The target is a TonB family protein from Acinetobacter.

Target sequence: QWSRSPRLTVSPKDLQGEARSVVVLIEAEEKGKITNVRVTRSSGIPSLDDKVVRAVRSAKVKPYMENGVAYPSIAEQPCEVTP

Starting antibody Fv, numbered sequentially along each chain (H: marks heavy-chain residues, L: light-chain residues, and target residues have no prefix): VH: EVQLQESGPSLVKPSQTLSLTCSVTGDPKYIGYFSWIRKFPGNKLEYMGYIIPGGEKYYHPSLKSRISITRDTSKNQHYLQLSSVTTEDTATYYCANPFLDYWGEGTLVTVSA VL: DIVLTQSPATLSVTPGDSVSLSCRASQSVYLDVHWYQQKSHESPRLLIKYTSQRESGIPSRFSGSGSGTDFTLSINSVETEDFGMYFCQQFYYSPYTFGGGTKLEIK

This is the structural model for those sequences.
């Protein structure tokens, strides 16, 4: 789904020593540029949620293609962050 | 340009199920993925929920036991069902995309005994 | 729930005035505040997303700023078409909530 993966730099402090999960809703243009990102399930750590959103917003997704034509897309994306 | 149009009954009796349809017309960019929002008397807005591809969904926690949002992909329509309504569910109901970039025209639903 | 408190409730101005509308969150929502305009008998329209990102087609006289808990929508040189309701909204934590609105009206 990614044509350019989110880049996220986290420390053990950011994770509070545990693997964390956040789910985001992503809207993207025909060419895969991400135009909207929203947290739909928080990691439980607000500052981590914000870092994930920023990383996803700077990423790109593979264009959704139907019959050779690219379309805008919307999808829910789980994001796992491990120490 | 995309156009969203809500339709359904304008009057519903308490304890019944409110059922609304959101239809997409024009040149839609996002087929089949919409949310529902309502505006109460007094200008209070509530984000009710949405459904996305694969059937994943989000519902406002206070509505979770009474709300159902579904879609018919063949008709490019979304449906809102809200069961066991009371007069407190009187509001103007809107459909919109989940990020609220564009909104339908809205439809007033009055719940009265 | 995150409460968004908008002030003032009503703002009476003359066309040409510049104004600021306040939205305060009960806890930090970082930059996840979005602003909508709703004129009489119309649907809400997105003006600003993520605090300061003006939506396509929105006049440059509209701008947004803030972070954390304090957010501002600014309108430079109000035009007659700007009168109506303005709502802020957060997508940071569920349930997603709106402010109570500010009515911008002609003096």
């Amino acid at each position: 789904q990614w044509s350019r993966s989110p880049r996220l730099t986290v420390s053990p402090k950011d994770l509070q020593g545990e693997a964390r999960s956040v789910v985001v809703l992503i809207e993207a243009e025909e060419k895969g540029k991400i135009t909207n990102v929203r947290v739909t399930r928080s990691s439980g750590i607000p500052s981590l949620d914000d870092k994930v959103v920023r990383a996803v917003r700077s990423a790109k997704v593979k264009p959704y293609m139907e019959n050779g034509v690219a379309y805008p897309s919307i999808a829910e994306q789980p994001c796992e962050v491990t120490p | 340009e995309v156009q969203l149009q809500e339709s359904g009954p304008s009057l519903v009796k308490p304890s019944q199920t409110l059922s609304l349809t959101c239809s997409v017309t024009g040149d839609p960019k996002y087929i089949g993925y919409f949310s529902w929002i309502r505006k109460f008397p007094g200008n209070k807005l509530e984000y009710m929920g949405y459904i996305i591809p694969g059937g994943e969904k989000y519902y406002h926690p206070s509505l979770k036991s009474r709300i159902s949002i579904t879609r018919d992909t063949s008709k490019n329509q979304h449906y809102l069902q809200l069961s066991s309504v009371t007069t407190e569910d009187t509001a103007t109901y809107y459909c919109a995309n989940p990020f609220l970039d564009y909104w339908g025209e809205g439809t007033l639903v009055t719940v009265s005994a | 729930d995150i409460v968004l408190t908008q002030s003032p409730a009503t703002l009476s101005v003359t066309p040409g005035d510049s104004v600021s509308l306040s939205c305060r969150a009960s806890q930090s929502v970082y930059l996840d505040v979005h602003w909508y305009q709703q004129k009489s008998h119309e649907s809400p329209r997105l003006l600003i997303k993520y605090t300061s990102q003006r939506e396509s087609g929105i006049p440059s006289r509209f701008s947004g700023s803030g972070s954390g808990t304090d957010f501002t929508l600014s309108i430079n040189s109000v035009e007659t078409e700007d009168f109506g309701m303005y709502f802020c909204q957060q997508f940071y934590y569920s349930p997603y909530t709106f402010g109570g609105g500010t009515k911008l009206e002609i003096k």

All structures and changes in binding here are computed predictions, and none has been checked by measurement.

What do H:Y30L and H:F99Q do to affinity for the target? H:Y30 in CDR-H1 only grazes P72, while H:F99 in CDR-H3 rests against L25, I26, E27, N36, V37, R38 and I74. They lower it, by prediction, and the mutant cannot be placed reliably. Losing the well-surrounded phenylalanine is the likelier cause, though the substitutions come together. The starting design remains the template, the best design so far.

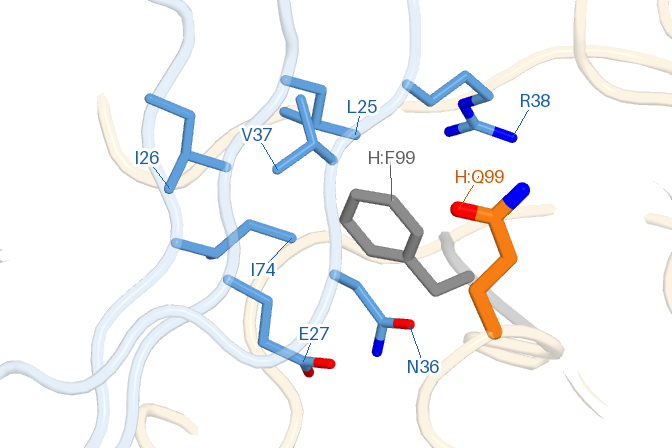
H:F99Q beside L25, E27, R38 and I74, with the old side chain gray, the new one orange and target residues blue. In every panel, a dashed line is a polar contact in that particular model; the discussion ignores those that don't recur across predictions.

What's H:Y30S, at that same tyrosine by P72, likely to do to binding? Likely nothing, and the template stays. The serine makes no lasting contact, although L:S94 gains a hydrogen bond to the T40 backbone. The ring apparently contributes little in this pose.

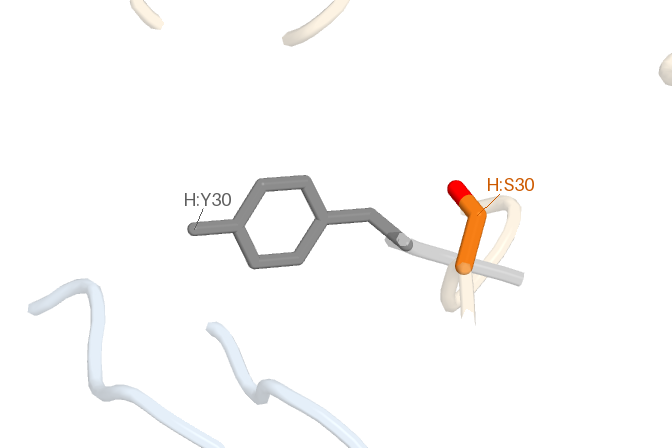
H:Y30S, with no target residue near enough to draw.

Would you expect L:Y30W, at a CDR-L1 tyrosine lying against D50, to loosen the binder's hold? No, the predicted hold is about the same, and the substitution is set aside. Tryptophan also lies against D50, so its larger ring seems to find nothing extra.

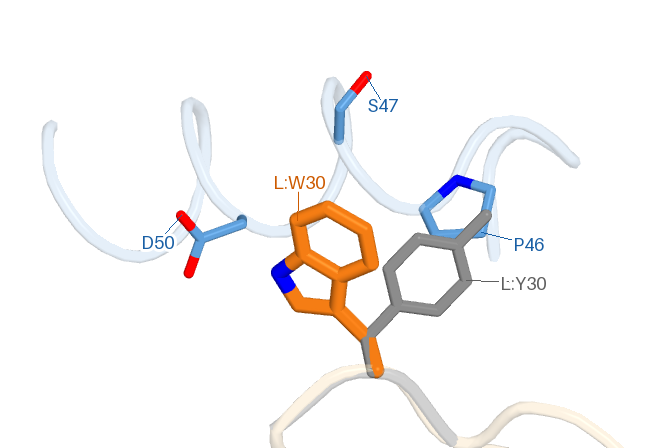
L:Y30W near P46, S47 and D50.

Do H:P98F and H:F99H strengthen the hold? The CDR-H3 proline touches I74 and hydrogen-bonds to R38 through its backbone, and H:F99 makes its broad contact from L25 to I74. Yes, predicted binding is far stronger, and this mutant becomes the template. H:F98 now covers L25, R38 and I74, while H:H99 hydrogen-bonds to E27.

The pose also shifts. L:D32 forms a salt bridge with R38, L:F91 and L:S94 gain backbone hydrogen bonds to R38 and V39, and H:E56 and H:D101 no longer sit close to the like charges of E76 and E27. Pairing a ring with the greasy patch and a polar group with E27 plausibly helps, but neither substitution can be credited alone.

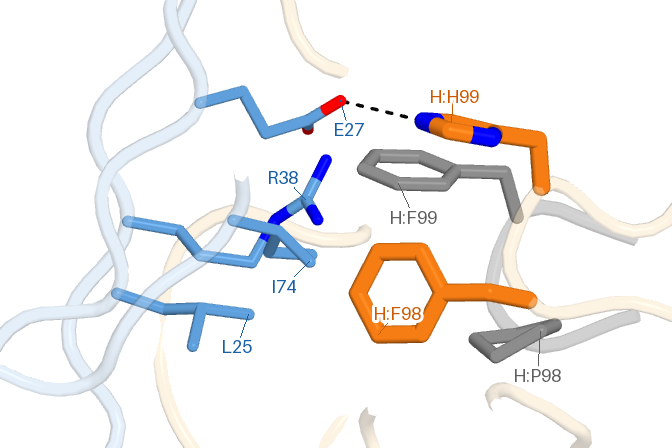
H:P98F and H:F99H with L25, E27, R38 and I74.

What do H:K57T and H:F98I do to affinity? H:K57 in CDR-H2 brushes E76, and H:F98 spans L25, R38 and I74. They lower predicted affinity sharply, leaving no dependable pose, so the template stands. Branched isoleucine may not cover what the flat ring does, though the lost lysine could also matter.

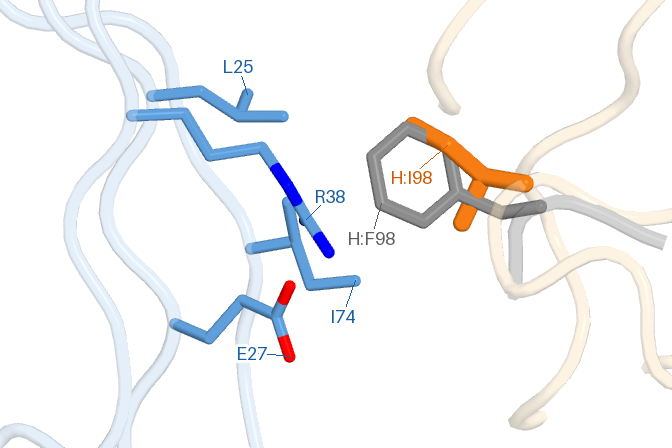
H:F98I among L25, E27, R38 and I74.

What's L:Y92W likely to do to binding? This CDR-L3 tyrosine pairs its backbone with that of V39, hydrogen-bonds to D50 and leans on V53. Likely diminish it, and the tyrosine stays. Tryptophan only rests against V39, and L:Y96 loses its contact with R38. New hydrogen bonds from H:Y33 and L:Y30 apparently cannot make up for a ring that fits less well.

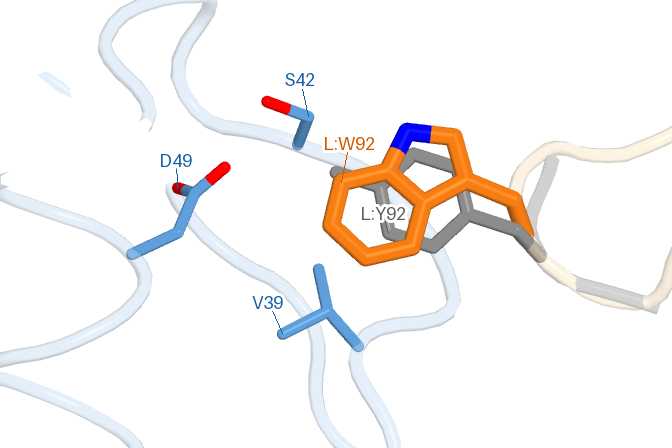
L:Y92W near V39, S42 and D49.

Would you expect L:F91Y with L:Y92R to loosen the hold? L:F91 lies against R38 and hydrogen-bonds to it through the backbone, while L:Y92 engages V39, D50 and V53. Yes, the predicted hold loosens greatly, and both are dropped. No trustworthy pose emerges. Arginine brings positive charge near R38 and R57, which may hurt, but its effect is not isolated.

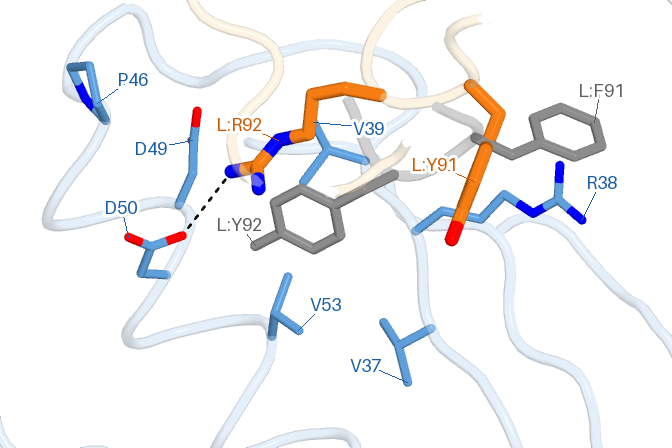
L:F91Y and L:Y92R near R38, V39, D50 and V53.

Do L:D32Y and L:Y50A strengthen the hold? L:D32 in CDR-L1 has the salt bridge to R38, and L:Y50 in CDR-L2 skims E27, N36 and R38. No, predicted binding gets far weaker, with no settled pose, and the template is kept. Trading the salt bridge for a bulky ring is one plausible cost, and removing the other tyrosine could add to it.

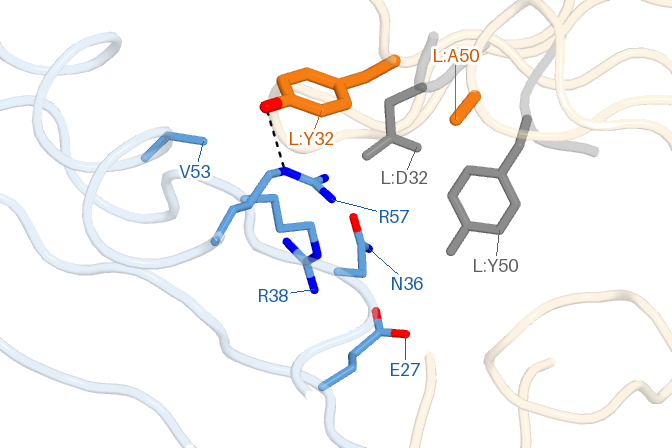
L:D32Y and L:Y50A near E27, N36 and R38.

What do H:Y50W and H:H99Y do to affinity? H:Y50 in CDR-H2 sits on L25, and H:H99 touches and hydrogen-bonds to E27. They lower it greatly in the prediction, so neither is kept. Both larger rings preserve those contacts, with H:W50 adding E76 and H:Y99 adding I74. However, H:F98 and L:Y96 both come away from R38, suggesting that the added bulk disturbs the packing around that arginine.

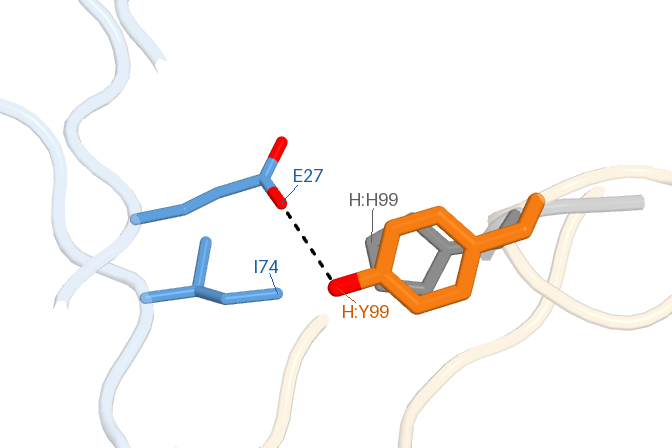
H:H99Y with E27 and I74.

What's L:Y92Q likely to do to binding, given the tyrosine's contacts with V39, D50 and V53? Likely diminish it, leaving the template unchanged. Glutamine keeps the V39 backbone pairing and bonds to the V37 backbone, but gives up D50 and V53. Next door, L:Y93 loses its hydrogen bonds to S42 and D49, so the tyrosine at 92 may help seat its neighbor.

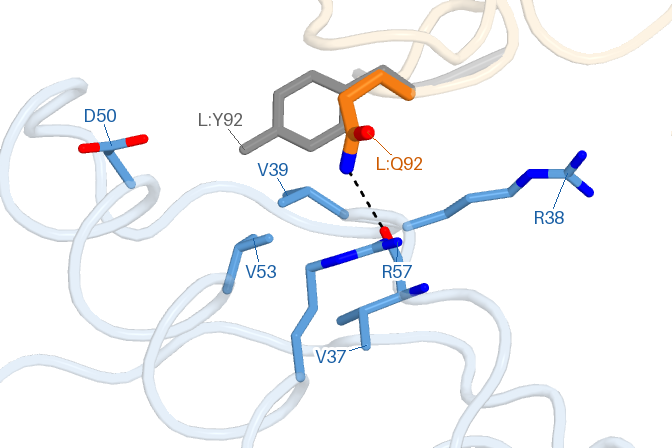
L:Y92Q near V37, V39, D50 and V53.

Would you expect L:D32N, at the aspartate paired with R38, to loosen the hold? Yes, the modelled hold loosens greatly, and it is discarded. Asparagine finds no stable partner, and L:Y92, L:Y93 and L:Y96 each lose a contact, although CDR-H1 gains some. Since the shape hardly changes, the likely cause is losing the salt bridge with nothing to replace it.

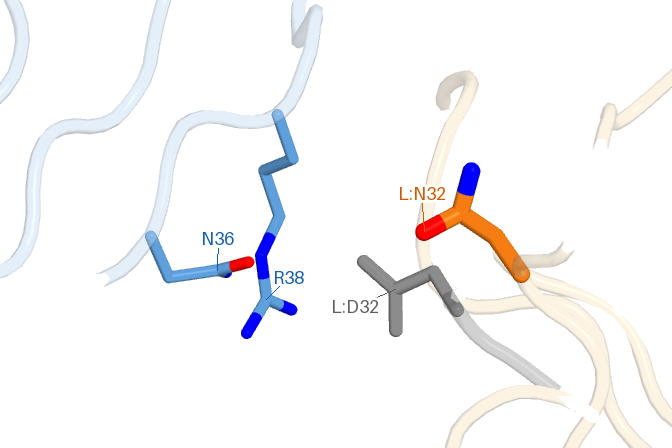
L:D32N beside N36 and R38.

Does L:Y92A, removing the ring that reaches D50 and V53, strengthen the hold? No, predicted binding gets much weaker, and the template stays. The mutant has no convincing pose. Alanine could still pair its backbone with V39, so the side chain itself seems important.

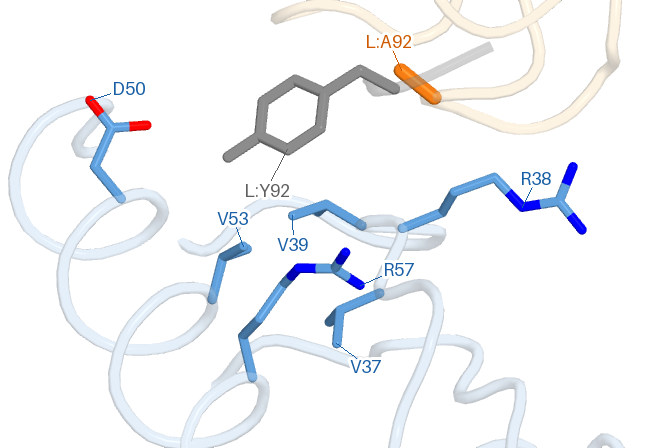
L:Y92A near V39, D50 and V53.

What does L:D32S, again replacing the charged partner of R38, do to affinity? It lowers predicted affinity steeply and is not kept. The binder's placement becomes uncertain. Serine is probably too short to make another contact in exchange for the salt bridge.

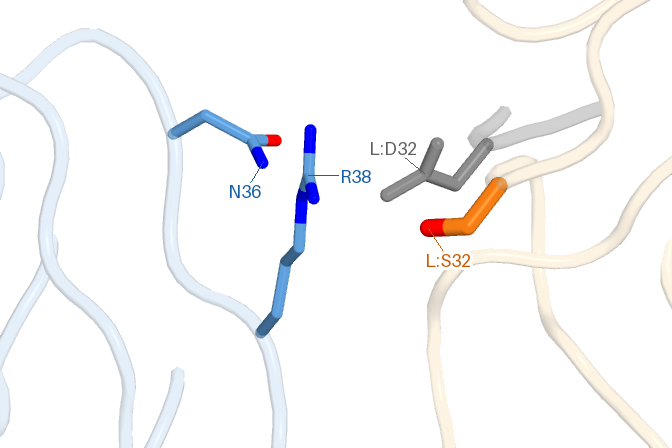
L:D32S beside N36 and R38.

What are H:I52T and L:S94N likely to do to binding? H:I52 in CDR-H2 touches I74, while L:S94 in CDR-L3 pairs with the V39 backbone and both touches T40 and bonds to its backbone. Likely diminish it greatly, so the template stands. With no reliable pose, either a lost hydrophobic contact or crowding at T40 could be responsible.

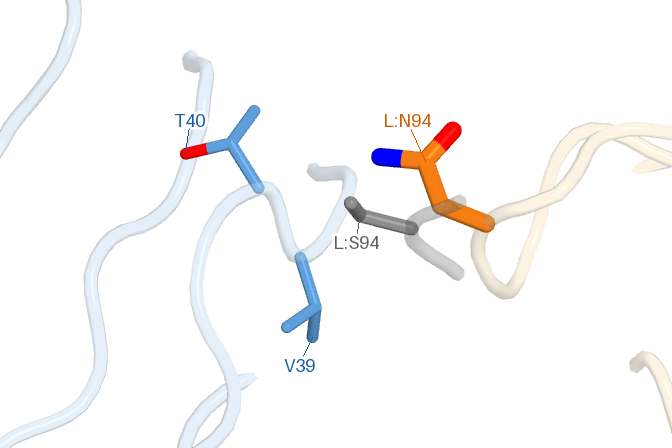
L:S94N next to V39 and T40.

Would you expect L:D32Q with L:Y96F to loosen the hold? L:D32 pairs with R38, and L:Y96 in CDR-L3 lies against R38 and hydrogen-bonds to the V39 backbone. No, the predicted hold tightens, and this mutant becomes the template. L:Q32 hydrogen-bonds to N36 and the V37 backbone, while L:F96 only brushes V39 and T40. In CDR-H1, H:K29 reaches P72, and H:Y30 engages E27 and S73.

Glutamine is longer than asparagine or serine, which may let it find new partners to replace the salt bridge. The share owed to L:Y96F is unknown.

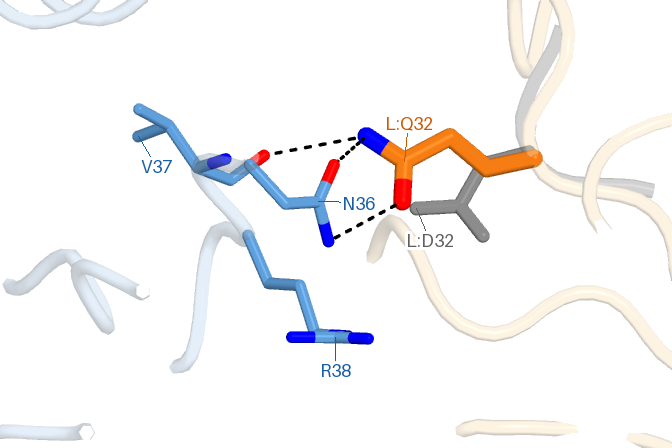
L:D32Q with N36, V37 and R38.

Do H:E56H and L:Y92E strengthen the hold? H:E56 in CDR-H2 rests against E76, and L:Y92 now pairs with the V39 backbone and leans on V53. No, computed binding gets weaker, and neither is adopted. Histidine scarcely reaches E76. L:E92 keeps the backbone pairing and forms a salt bridge with R57, but leaves V53, and several heavy-chain contacts disappear. The new charge pair seemingly does not cover these losses.

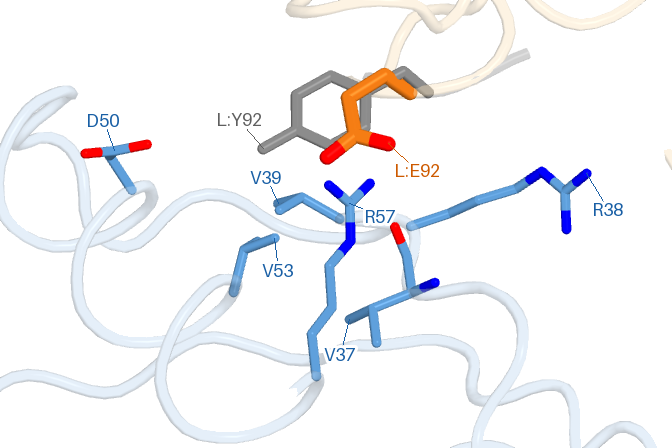
L:Y92E near V39, D50, V53 and R57.

What do H:Y33W and L:Y93F do to affinity? H:Y33 in CDR-H1 touches I74 and bonds to its backbone, while L:Y93 lies against V39, S42 and D49 and hydrogen-bonds to the last two. They lower predicted affinity sharply, with no credible pose, and the template stays. Both remove a tyrosine hydroxyl, so lost hydrogen bonds are a reasonable explanation, though tryptophan's bulk may contribute.

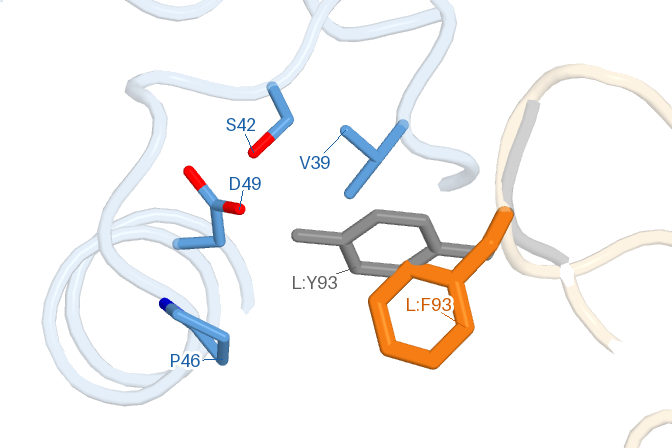
L:Y93F near V39, S42, P46 and D49.

What's L:F91D likely to do to binding? The phenylalanine lies against R38 and hydrogen-bonds to it through the backbone. Likely enhance it, and this mutant becomes the template. Aspartate keeps both contacts and adds a salt bridge to R38, which L:F96 now also rests against. Giving the arginine back the acidic partner it lost with L:D32Q probably outweighs a few losses, including hydrogen bonds from L:Q32 to V37 and L:Y93 to S42.

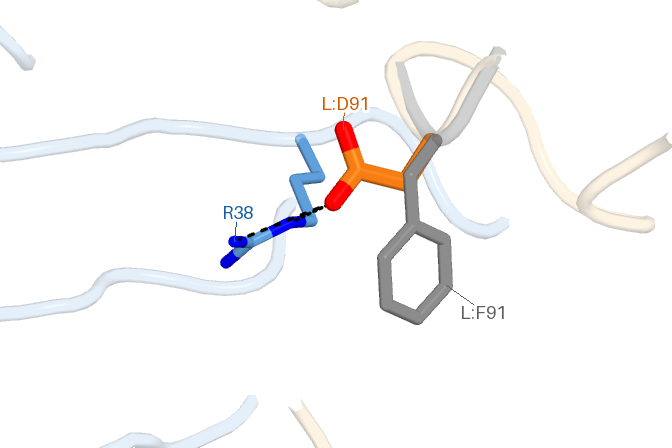
L:F91D with R38.

That mutant is the best design overall, carrying H:P98F, H:F99H, L:D32Q, L:F91D and L:Y96F. It is predicted to bind far better than the start, with a confidently modelled interface.

Final sequence: VH: EVQLQESGPSLVKPSQTLSLTCSVTGDPKYIGYFSWIRKFPGNKLEYMGYIIPGGEKYYHPSLKSRISITRDTSKNQHYLQLSSVTTEDTATYYCANFHLDYWGEGTLVTVSA VL: DIVLTQSPATLSVTPGDSVSLSCRASQSVYLQVHWYQQKSHESPRLLIKYTSQRESGIPSRFSGSGSGTDFTLSINSVETEDFGMYFCQQDYYSPFTFGGGTKLEIK

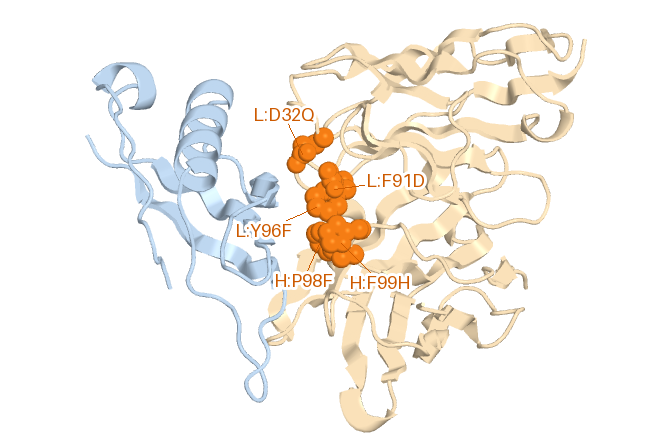
The final complex, with the target pale blue, the binder pale orange and the side chains that differ from the start as orange spheres.

The predictions favor a binder built around the target's R38, with an aspartate at L:91 to meet its charge and phenylalanines at H:98 and L:96 alongside it. H:F98 also covers the hydrophobic L25 and I74, supported by H:Y50 and H:Y33. Nearby, the favored design offers hydrogen-bonding side chains to polar residues: histidine at H:99 for E27 and glutamine at L:32 for N36.

In CDR-L3, they favor backbone pairing with V39 from L:92 and L:S94, with tyrosines at L:92 and L:93 that combine packing with hydrogen bonds to D50 and D49. They disfavor replacing L:Y92, which fares worse in every mutant tried, and short neutral residues at L:32 when R38 has no other acidic partner. Enlarging H:50 and H:99 together, or swapping out the tyrosines at H:33 and L:93 together, is also predicted to be costly.